# Substitutions in a minibinder against a Bacillales Bro-N domain-containing protein

The target, a Bro-N domain-containing protein from Bacillales (possibly a single domain of it): MKTIIRISDVLFKKYGYYVPISEIGYESHEFYAEEIDEALVPKYVIEHLAEPITTESASYTDANGDYYLVMHIETGEVEPYEVWMINDEIIPNFTEMGE

The starting design, a helical minibinder of 94 residues: DRERRKEAFKVLKRIRRIARKNGIELSPRSKFSYQSKILILARSVEELRVIREELEKVEEKVRNGASREEIAEALEMILLIMILLVEEYRRENQ

Predicted complex (target, then binder):
């Protein structure tokens, strides 16, 4: 659920998109560490977490066909570990507002 | 359903192993989809069996000397089938 709010807020702030909740693809999963592809989440993030590891994701495809996905990995910290994928690329710092 | 989850993970490992051994770099979107969709499909014995059967066809292509590109295409087809099966499952279980 937090990822639904997160993707809506970020896409509105960056692009002015109003994203209807009905168009957001939401998933929640519990993974064992070995099930998570390390290209998506570095090992140092998950190697010390109690299993199963709670994750959630939200995705949206805009009218141009551009695909946005945010994934949260629960780490026990106040803020979860956050991954952004735009189209087919993981984008570090996607949420930075300035140039 | 712990047993089915173990079987689903074996399928996921086989997909990852085929890609690795044949020099195929799965895209980040594909990697995310494989891991998330296989767990949803683990809720159904029949759907997991469908994926295993398709994977056996890919393994046969590998043994028969299929090109890297042919194998990559076959893995993409498995992912498409997984996506379609998940959509069917959600529609039927609403």
């Amino acid at each position: 659920m937090k990822t639904i709010i997160r993707i809506s807020d970020v896409l509105f702030k960056k692009y002015g998109y109003y994203v209807p909740i009905s168009e957001i693809g939401y998933e929640s999963h519990e993974f064992y560490a070995e099930e998570i592809d390390e290209a998506l989440v570095p090992k140092y993030v998950i190697e010390h977490l109690a299993e199963p590891i709670t994750t959630e994701s939200a995705s949206y495809t805009d009218a141009n066909g551009d695909y946005y996905l945010v994934m949260h990995i629960e780490t026990g910290e106040v803020e979860p570990y956050e991954v952004w994928m735009i189209n087919d690329e993981i984008i570090p710092n996607f949420t930075e507002m300035g140039e | 359903d712990r047993e089915r989850r173990k079987e689903a993970f074996k399928v996921l490992k086989r997909i990852r192993r085929i890609a690795r051994k044949n020099g195929i770099e799965l895209s980040p979107r594909s990697k995310f989809s494989y891991q998330s969709k296989i767990l949803i499909l683990a809720r159904s014995v029949e759907e997991l069996r469908v994926i295993r059967e398709e994977l056996e066809k890919v393994e046969e292509k590998v043994r028969n000397g299929a090109s890297r590109e042919e194998i990559a295409e076959a893995l993409e087809m498995i992912l498409l089938i997984m996506i379609l099966l998940v959509e069917e499952y959600r529609r039927e279980n609403q």

The site on the target includes strand residues E27, H29, F31, S57, Y67, L69, M71 and M85, the acidic E35 and D37 with nearby L40, and a loop carrying D88 and I90. The binder faces it mainly with helices 1 and 2. All structures and outcomes here come from a structural model and remain unverified predictions.

Each step is built on and compared with the current lead, initially the starting design. Substitutions always refer to the binder.

## Step 1: Q35A+L39M

In helix 2, Q35 lies against target F31 and hydrogen-bonds to the backbone of target D37, while L39 also touches F31. Changing them to alanine and methionine is computed to be unfavorable, and the lead stays. The model cannot place this variant reliably. Alanine can neither make the hydrogen bond nor fill the vacated space, a plausible cost, though the two substitutions are not separated.

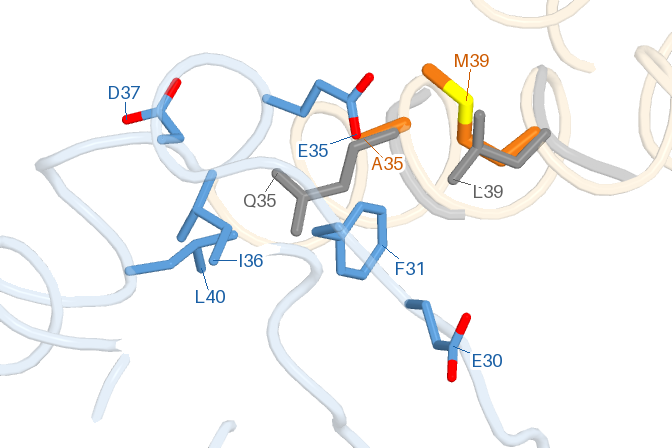
Q35A+L39M near target F31, E35 and D37, with old side chains in gray, new ones in orange and target residues in blue. Dashes in these pictures mark polar contacts in a single prediction; the text counts only contacts that most of the models share.

## Step 2: Q35I

Isoleucine alone replaces the glutamine that reaches target F31 and D37. By the model, this design is far less likely to bind, and it is dropped. No dependable complex emerges. Isoleucine branches close to the backbone and lacks glutamine's reach, so it may give up the hydrogen bond without fitting the space.

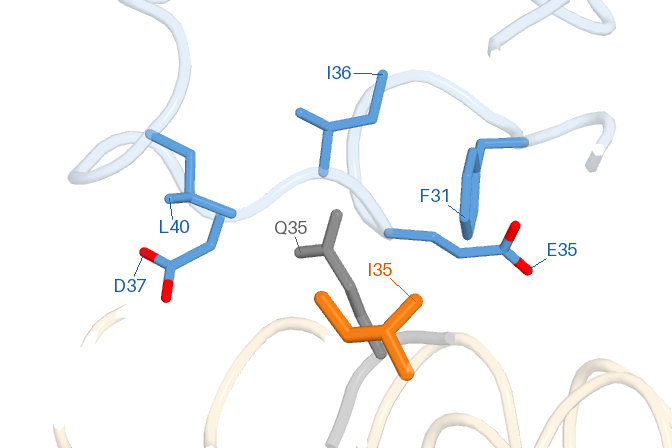
Q35I beside target F31, I36, D37 and L40.

## Step 3: L39I

The leucine resting on target F31 becomes its isomer. The substitution is computed to be about neutral, so leucine stays. I39 touches the same ring, which apparently accepts either aliphatic shape.

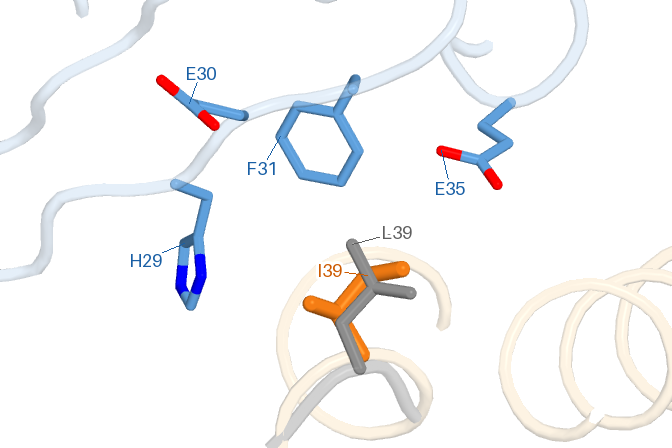
L39I with target H29 and F31.

## Step 4: R2H+P28R

R2, in helix 1, only grazes target Y32, whereas P28, in helix 2, nestles against target M85, D88 and I90. The pair is computed to be strongly unfavorable and is discarded. Its position on the target is uncertain. P28R is the likelier cause, since it puts a long, charged side chain where a compact ring meets a partly nonpolar surface.

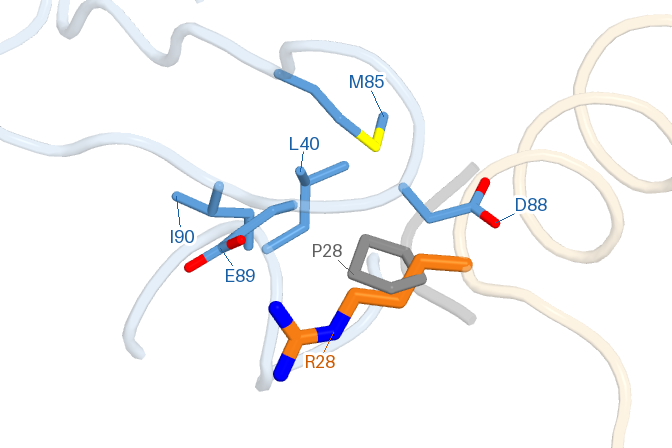
P28R among target M85, D88 and I90.

## Step 5: R2Y

Tyrosine replaces the arginine that brushes target Y32. The model finds the design about as likely to bind as before, and R2 is retained. Y2 also makes only glancing contact, suggesting that this position is too peripheral to benefit from an aromatic ring.

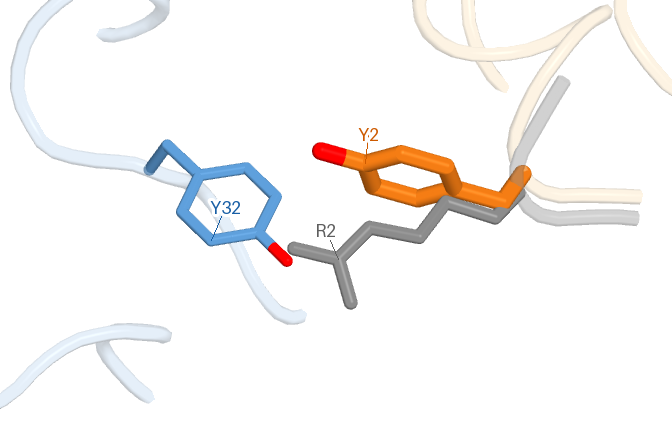
R2Y next to target Y32.

## Step 6: S36T

S36, in helix 2, sits against target H29, and threonine adds a methyl group there. The result is less likely to bind, by the model, and is set aside. With no reliable complex to inspect, the cause is uncertain. The methyl may crowd the histidine, or the branched residue may suit the helix poorly.

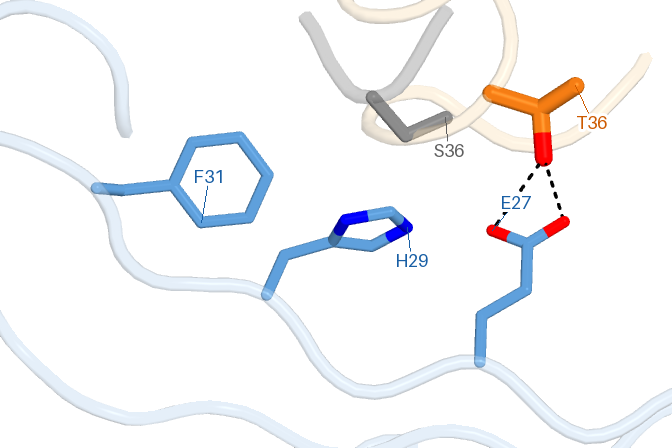
S36T with target E27, H29 and F31.

## Step 7: R5E+L39Y

R5, in helix 1, forms a salt bridge with target E35, hydrogen-bonds to the backbone of target E30 and leans on target Y32. L39 touches target F31. Together the substitutions are computed to be highly unfavorable, leaving the lead unchanged. The model finds no settled arrangement. Glutamate would repel target E35, and tyrosine may be too bulky beside F31, so either could be responsible.

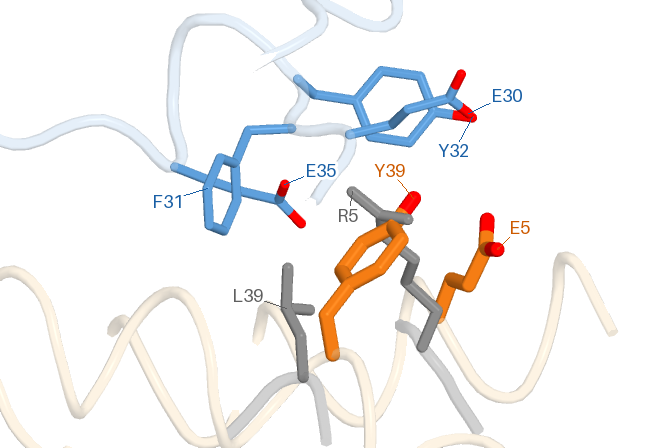
R5E+L39Y near target E30, F31, Y32 and E35.

## Step 8: F9K+S27N

F9, in helix 1, lies along target E34 and E35, and S27, in the loop before helix 2, hydrogen-bonds to target D88. The model rates this variant much less likely to bind, and it goes no further. Its placement is unreliable. Lysine might complement the glutamates in charge, but it gives up a broad ring surface, and asparagine may fit poorly against D88. Their separate effects are unknown.

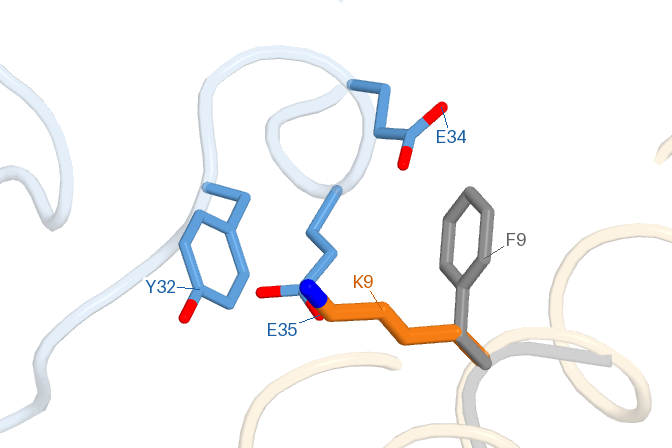
F9K laid onto the earlier design's pose, by target Y32, E34 and E35.

## Step 9: F32Y+S36T

F32, in helix 2, occupies a mostly nonpolar patch made of target L40, S57, L69 and M71, while S36 meets target H29. This combination is computed to be very unfavorable and is not kept. It yields no trustworthy complex. The setback exceeds that of S36T alone, suggesting that tyrosine adds a cost, perhaps by burying a hydroxyl without a good partner.

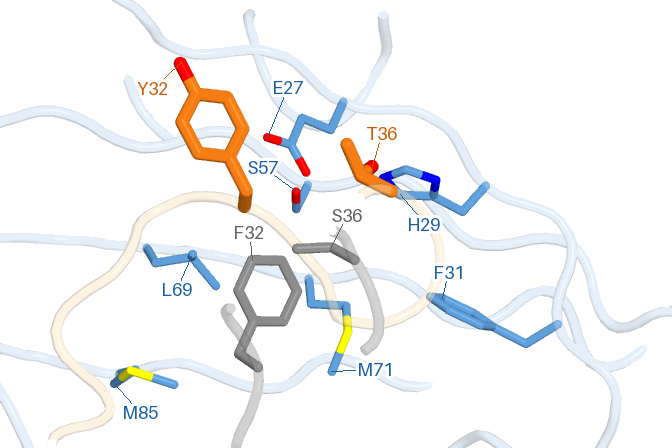
F32Y+S36T laid onto the earlier design's pose, with target H29, S57, L69 and M71.

## Step 10: K31R+L39M

K31, in helix 2, runs alongside target D37, A39 and L40, and L39 rests on target F31. The pair is computed to be favorable and becomes the current lead. R31 keeps the lysine's neighbors and adds a salt bridge to D37, while M39 touches both F31 and target E35. Arginine's broad guanidinium group suits a carboxylate, and methionine has extra reach, so both may contribute. L39M's presence here also points to Q35A as the likelier problem in step 1.

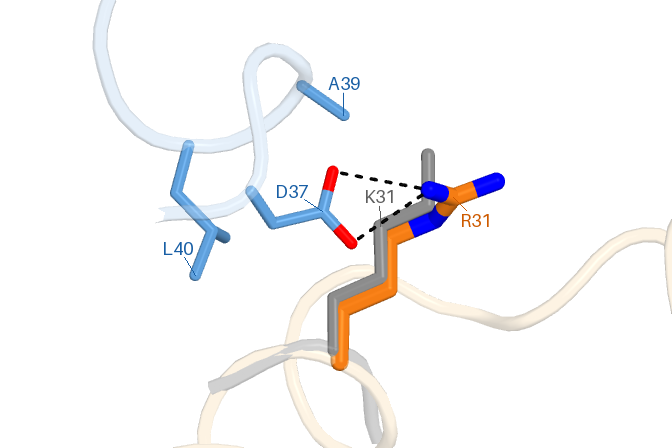
K31R beside target D37, A39 and L40.

## Step 11: R16W

In the current lead, R16 of helix 1 hydrogen-bonds to the backbone of target E35 and touches target D37. With tryptophan there, the design is far less likely to bind, by the model, so arginine stays. The complex is no longer well defined. A rigid, neutral ring is probably a poor replacement for a flexible, positive hydrogen-bond donor on this acidic stretch.

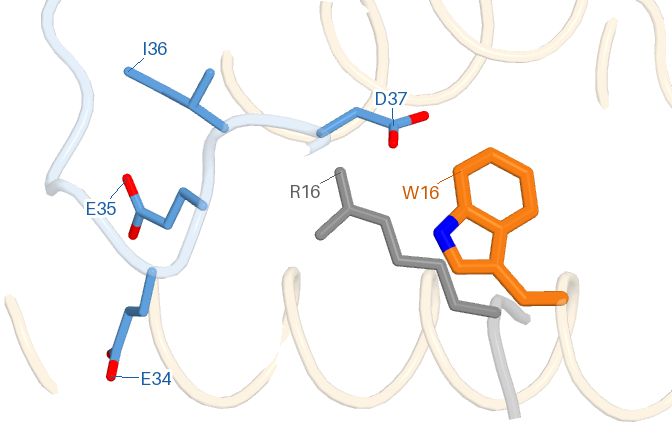
R16W near target E34, E35 and D37.

## Step 12: Q35M

Methionine replaces Q35, which still touches target F31 and hydrogen-bonds to the backbone of target D37. The model makes this design more likely to bind, and it takes over as the current lead. M35 loses the hydrogen bond but lies against target F31, I36, D37 and L40, and this wider nonpolar contact seems to outweigh the loss. Read with the alanine and isoleucine variants, the result suggests a need for a long, unbranched side chain, since hydrophobicity alone does not suffice.

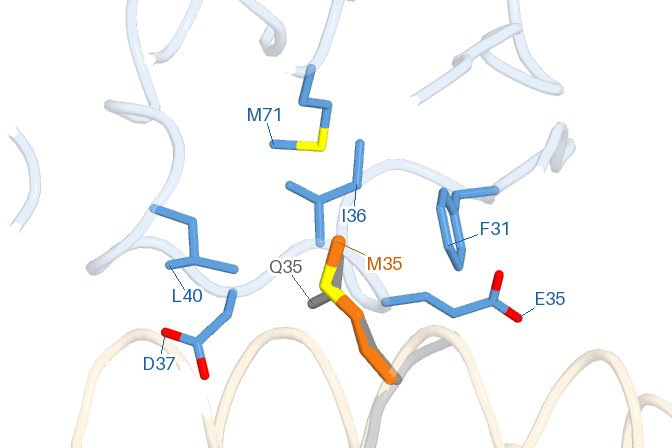
Q35M among target F31, I36, D37 and L40.

## Step 13: P28V+M39K

P28 contacts target M85, D88 and I90, and M39 contacts target F31 and E35. Exchanging them for valine and lysine is computed to be unfavorable, and neither is carried forward. V28 keeps the proline's partners and adds target L40, but K39 makes no lasting contact. Elsewhere, binder R2 gains contact with target Y32 and binder M35 with target E35, while binder R16 loses its backbone hydrogen bond. Lost nonpolar contact at position 39 is a plausible cause, although valine may also carry a cost.

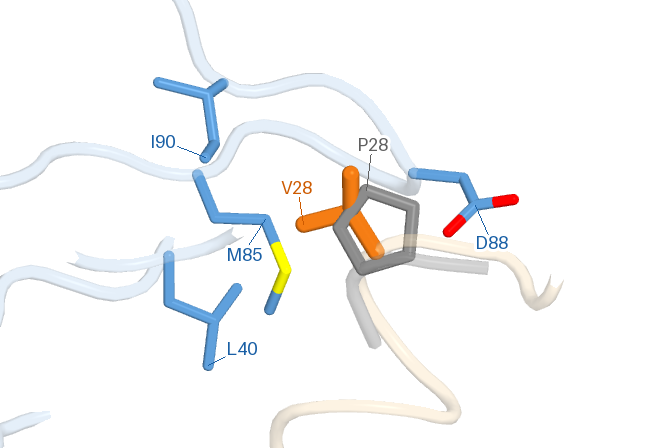
P28V with target L40, M85, D88 and I90.

## Step 14: Y34H+M39I

Y34, in helix 2, has no persistent contact with the target, while M39 touches target F31 and E35. This variant is more likely to bind, by the model, and becomes the current lead. H34 also stays clear of the target, and I39 sits against target H29 and F31.

Other contacts shift too. Binder F9 trades target E34 for F31, and binder R2 settles against target Y32. Binder R16 and S27 lose their hydrogen bonds to the target's E35 backbone and D88, respectively. The contacts do not clearly explain the gain. Isoleucine was neutral against leucine in step 3, so it may fit better in this altered interface, or H34 may act indirectly.

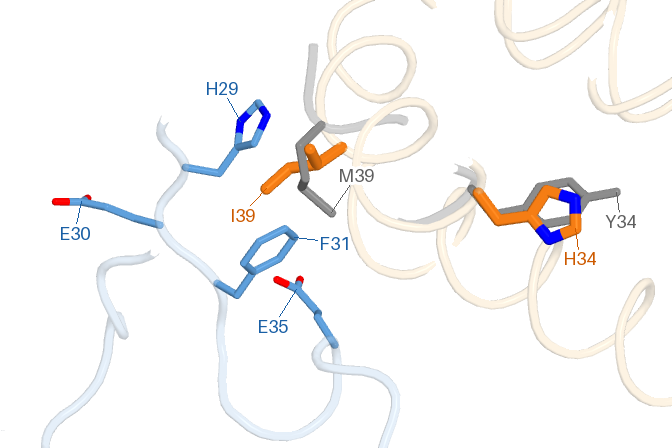
Y34H+M39I with target H29, F31 and E35.

## Step 15: R16W+V86A

R16 now forms a salt bridge with target D37, and V86, in helix 4, has no regular contact with the target. The two substitutions are computed to be strongly unfavorable, and the lead holds. W16 touches D37 but cannot pair with its charge. Binder R31 also slips off target A39 and L40, and binder F32 off target S57. Given step 11, tryptophan is the likely main cause.

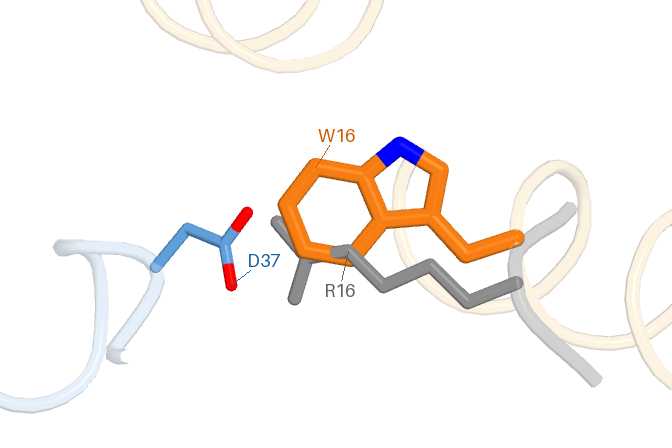
R16W against target D37.

## Step 16: R5L+F32L

R5 still engages target E30, Y32 and E35, and F32 still fills the patch formed by target L40, S57, L69 and M71. Leucine at both positions leaves the design much less likely to bind, by the model, and it is dropped. No convincing complex forms. L5 cannot make arginine's salt bridge or side-chain hydrogen bond, and L32 may underfill the patch, but the losses cannot be apportioned.

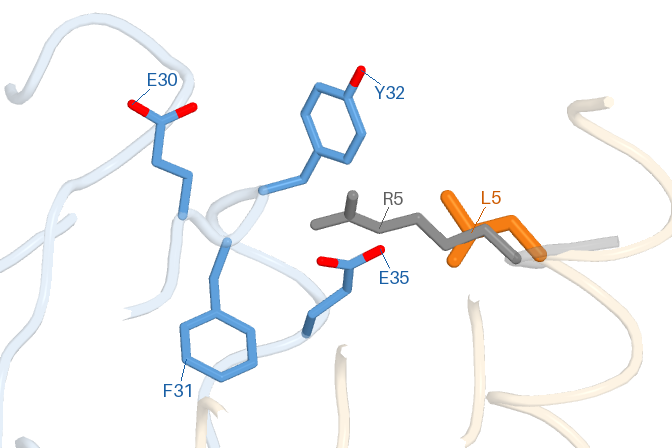
R5L laid onto the earlier design's pose, near target E30, Y32 and E35.

## Step 17: R2A

R2, now resting on target Y32, is shortened to alanine. The computed effect is negligible, and the lead keeps arginine. A2 has no lasting contact with the target, which suggests, as R2Y did, that this position contributes little.

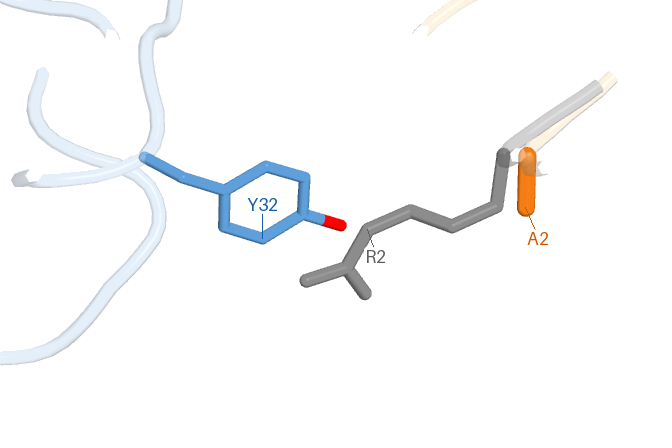
R2A near target Y32.

## The final design

The best design overall is the lead from step 14, carrying K31R+Y34H+Q35M+L39I relative to the start. By the model, it is far more likely to bind than the starting design, and its interface is predicted with confidence.

Final sequence: DRERRKEAFKVLKRIRRIARKNGIELSPRSRFSHMSKIIILARSVEELRVIREELEKVEEKVRNGASREEIAEALEMILLIMILLVEEYRRENQ

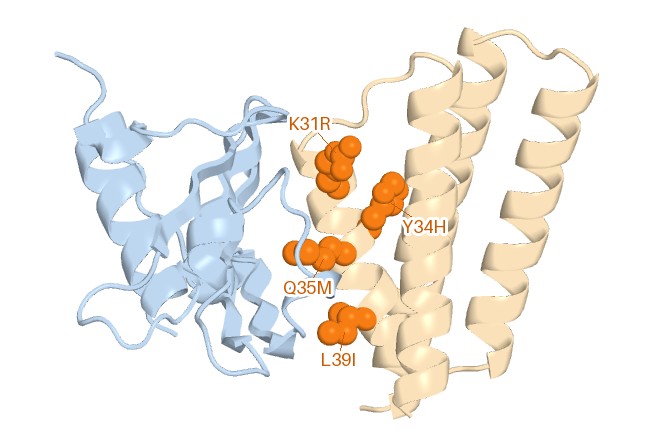
The whole final complex, with the target in pale blue, the binder in pale orange and side chains that differ from the start as orange spheres.

## What this target wants from a binder

The predictions favor a largely nonpolar center on binder helix 2. That means phenylalanine at 32 for the patch around target L69 and M71, long and flexible methionine at 35 between target F31 and L40, and a medium-sized nonpolar residue at 39 against F31. Compact P28 meets target M85 and I90. Of these choices, M35 has the most direct support, because it helps as a lone substitution.

Around that center, the predictions favor positive side chains facing the target's acids: binder R5 at target E35, and binder R16 and R31 at target D37. Binder F9 adds ring contact with target F31. Binder R29, K37 and I40 meet target Y67, E27 and H29, respectively, but are never varied. Binder position 2 tolerates quite different side chains.

The clearest things to avoid in the binder, by the model, are tryptophan at 16, isoleucine at 35 and threonine at 36. Evidence from paired substitutions also counsels against removing R5 or F9, placing arginine at 28, altering the ring at 32, shortening 35 to alanine, or putting lysine or tyrosine at 39.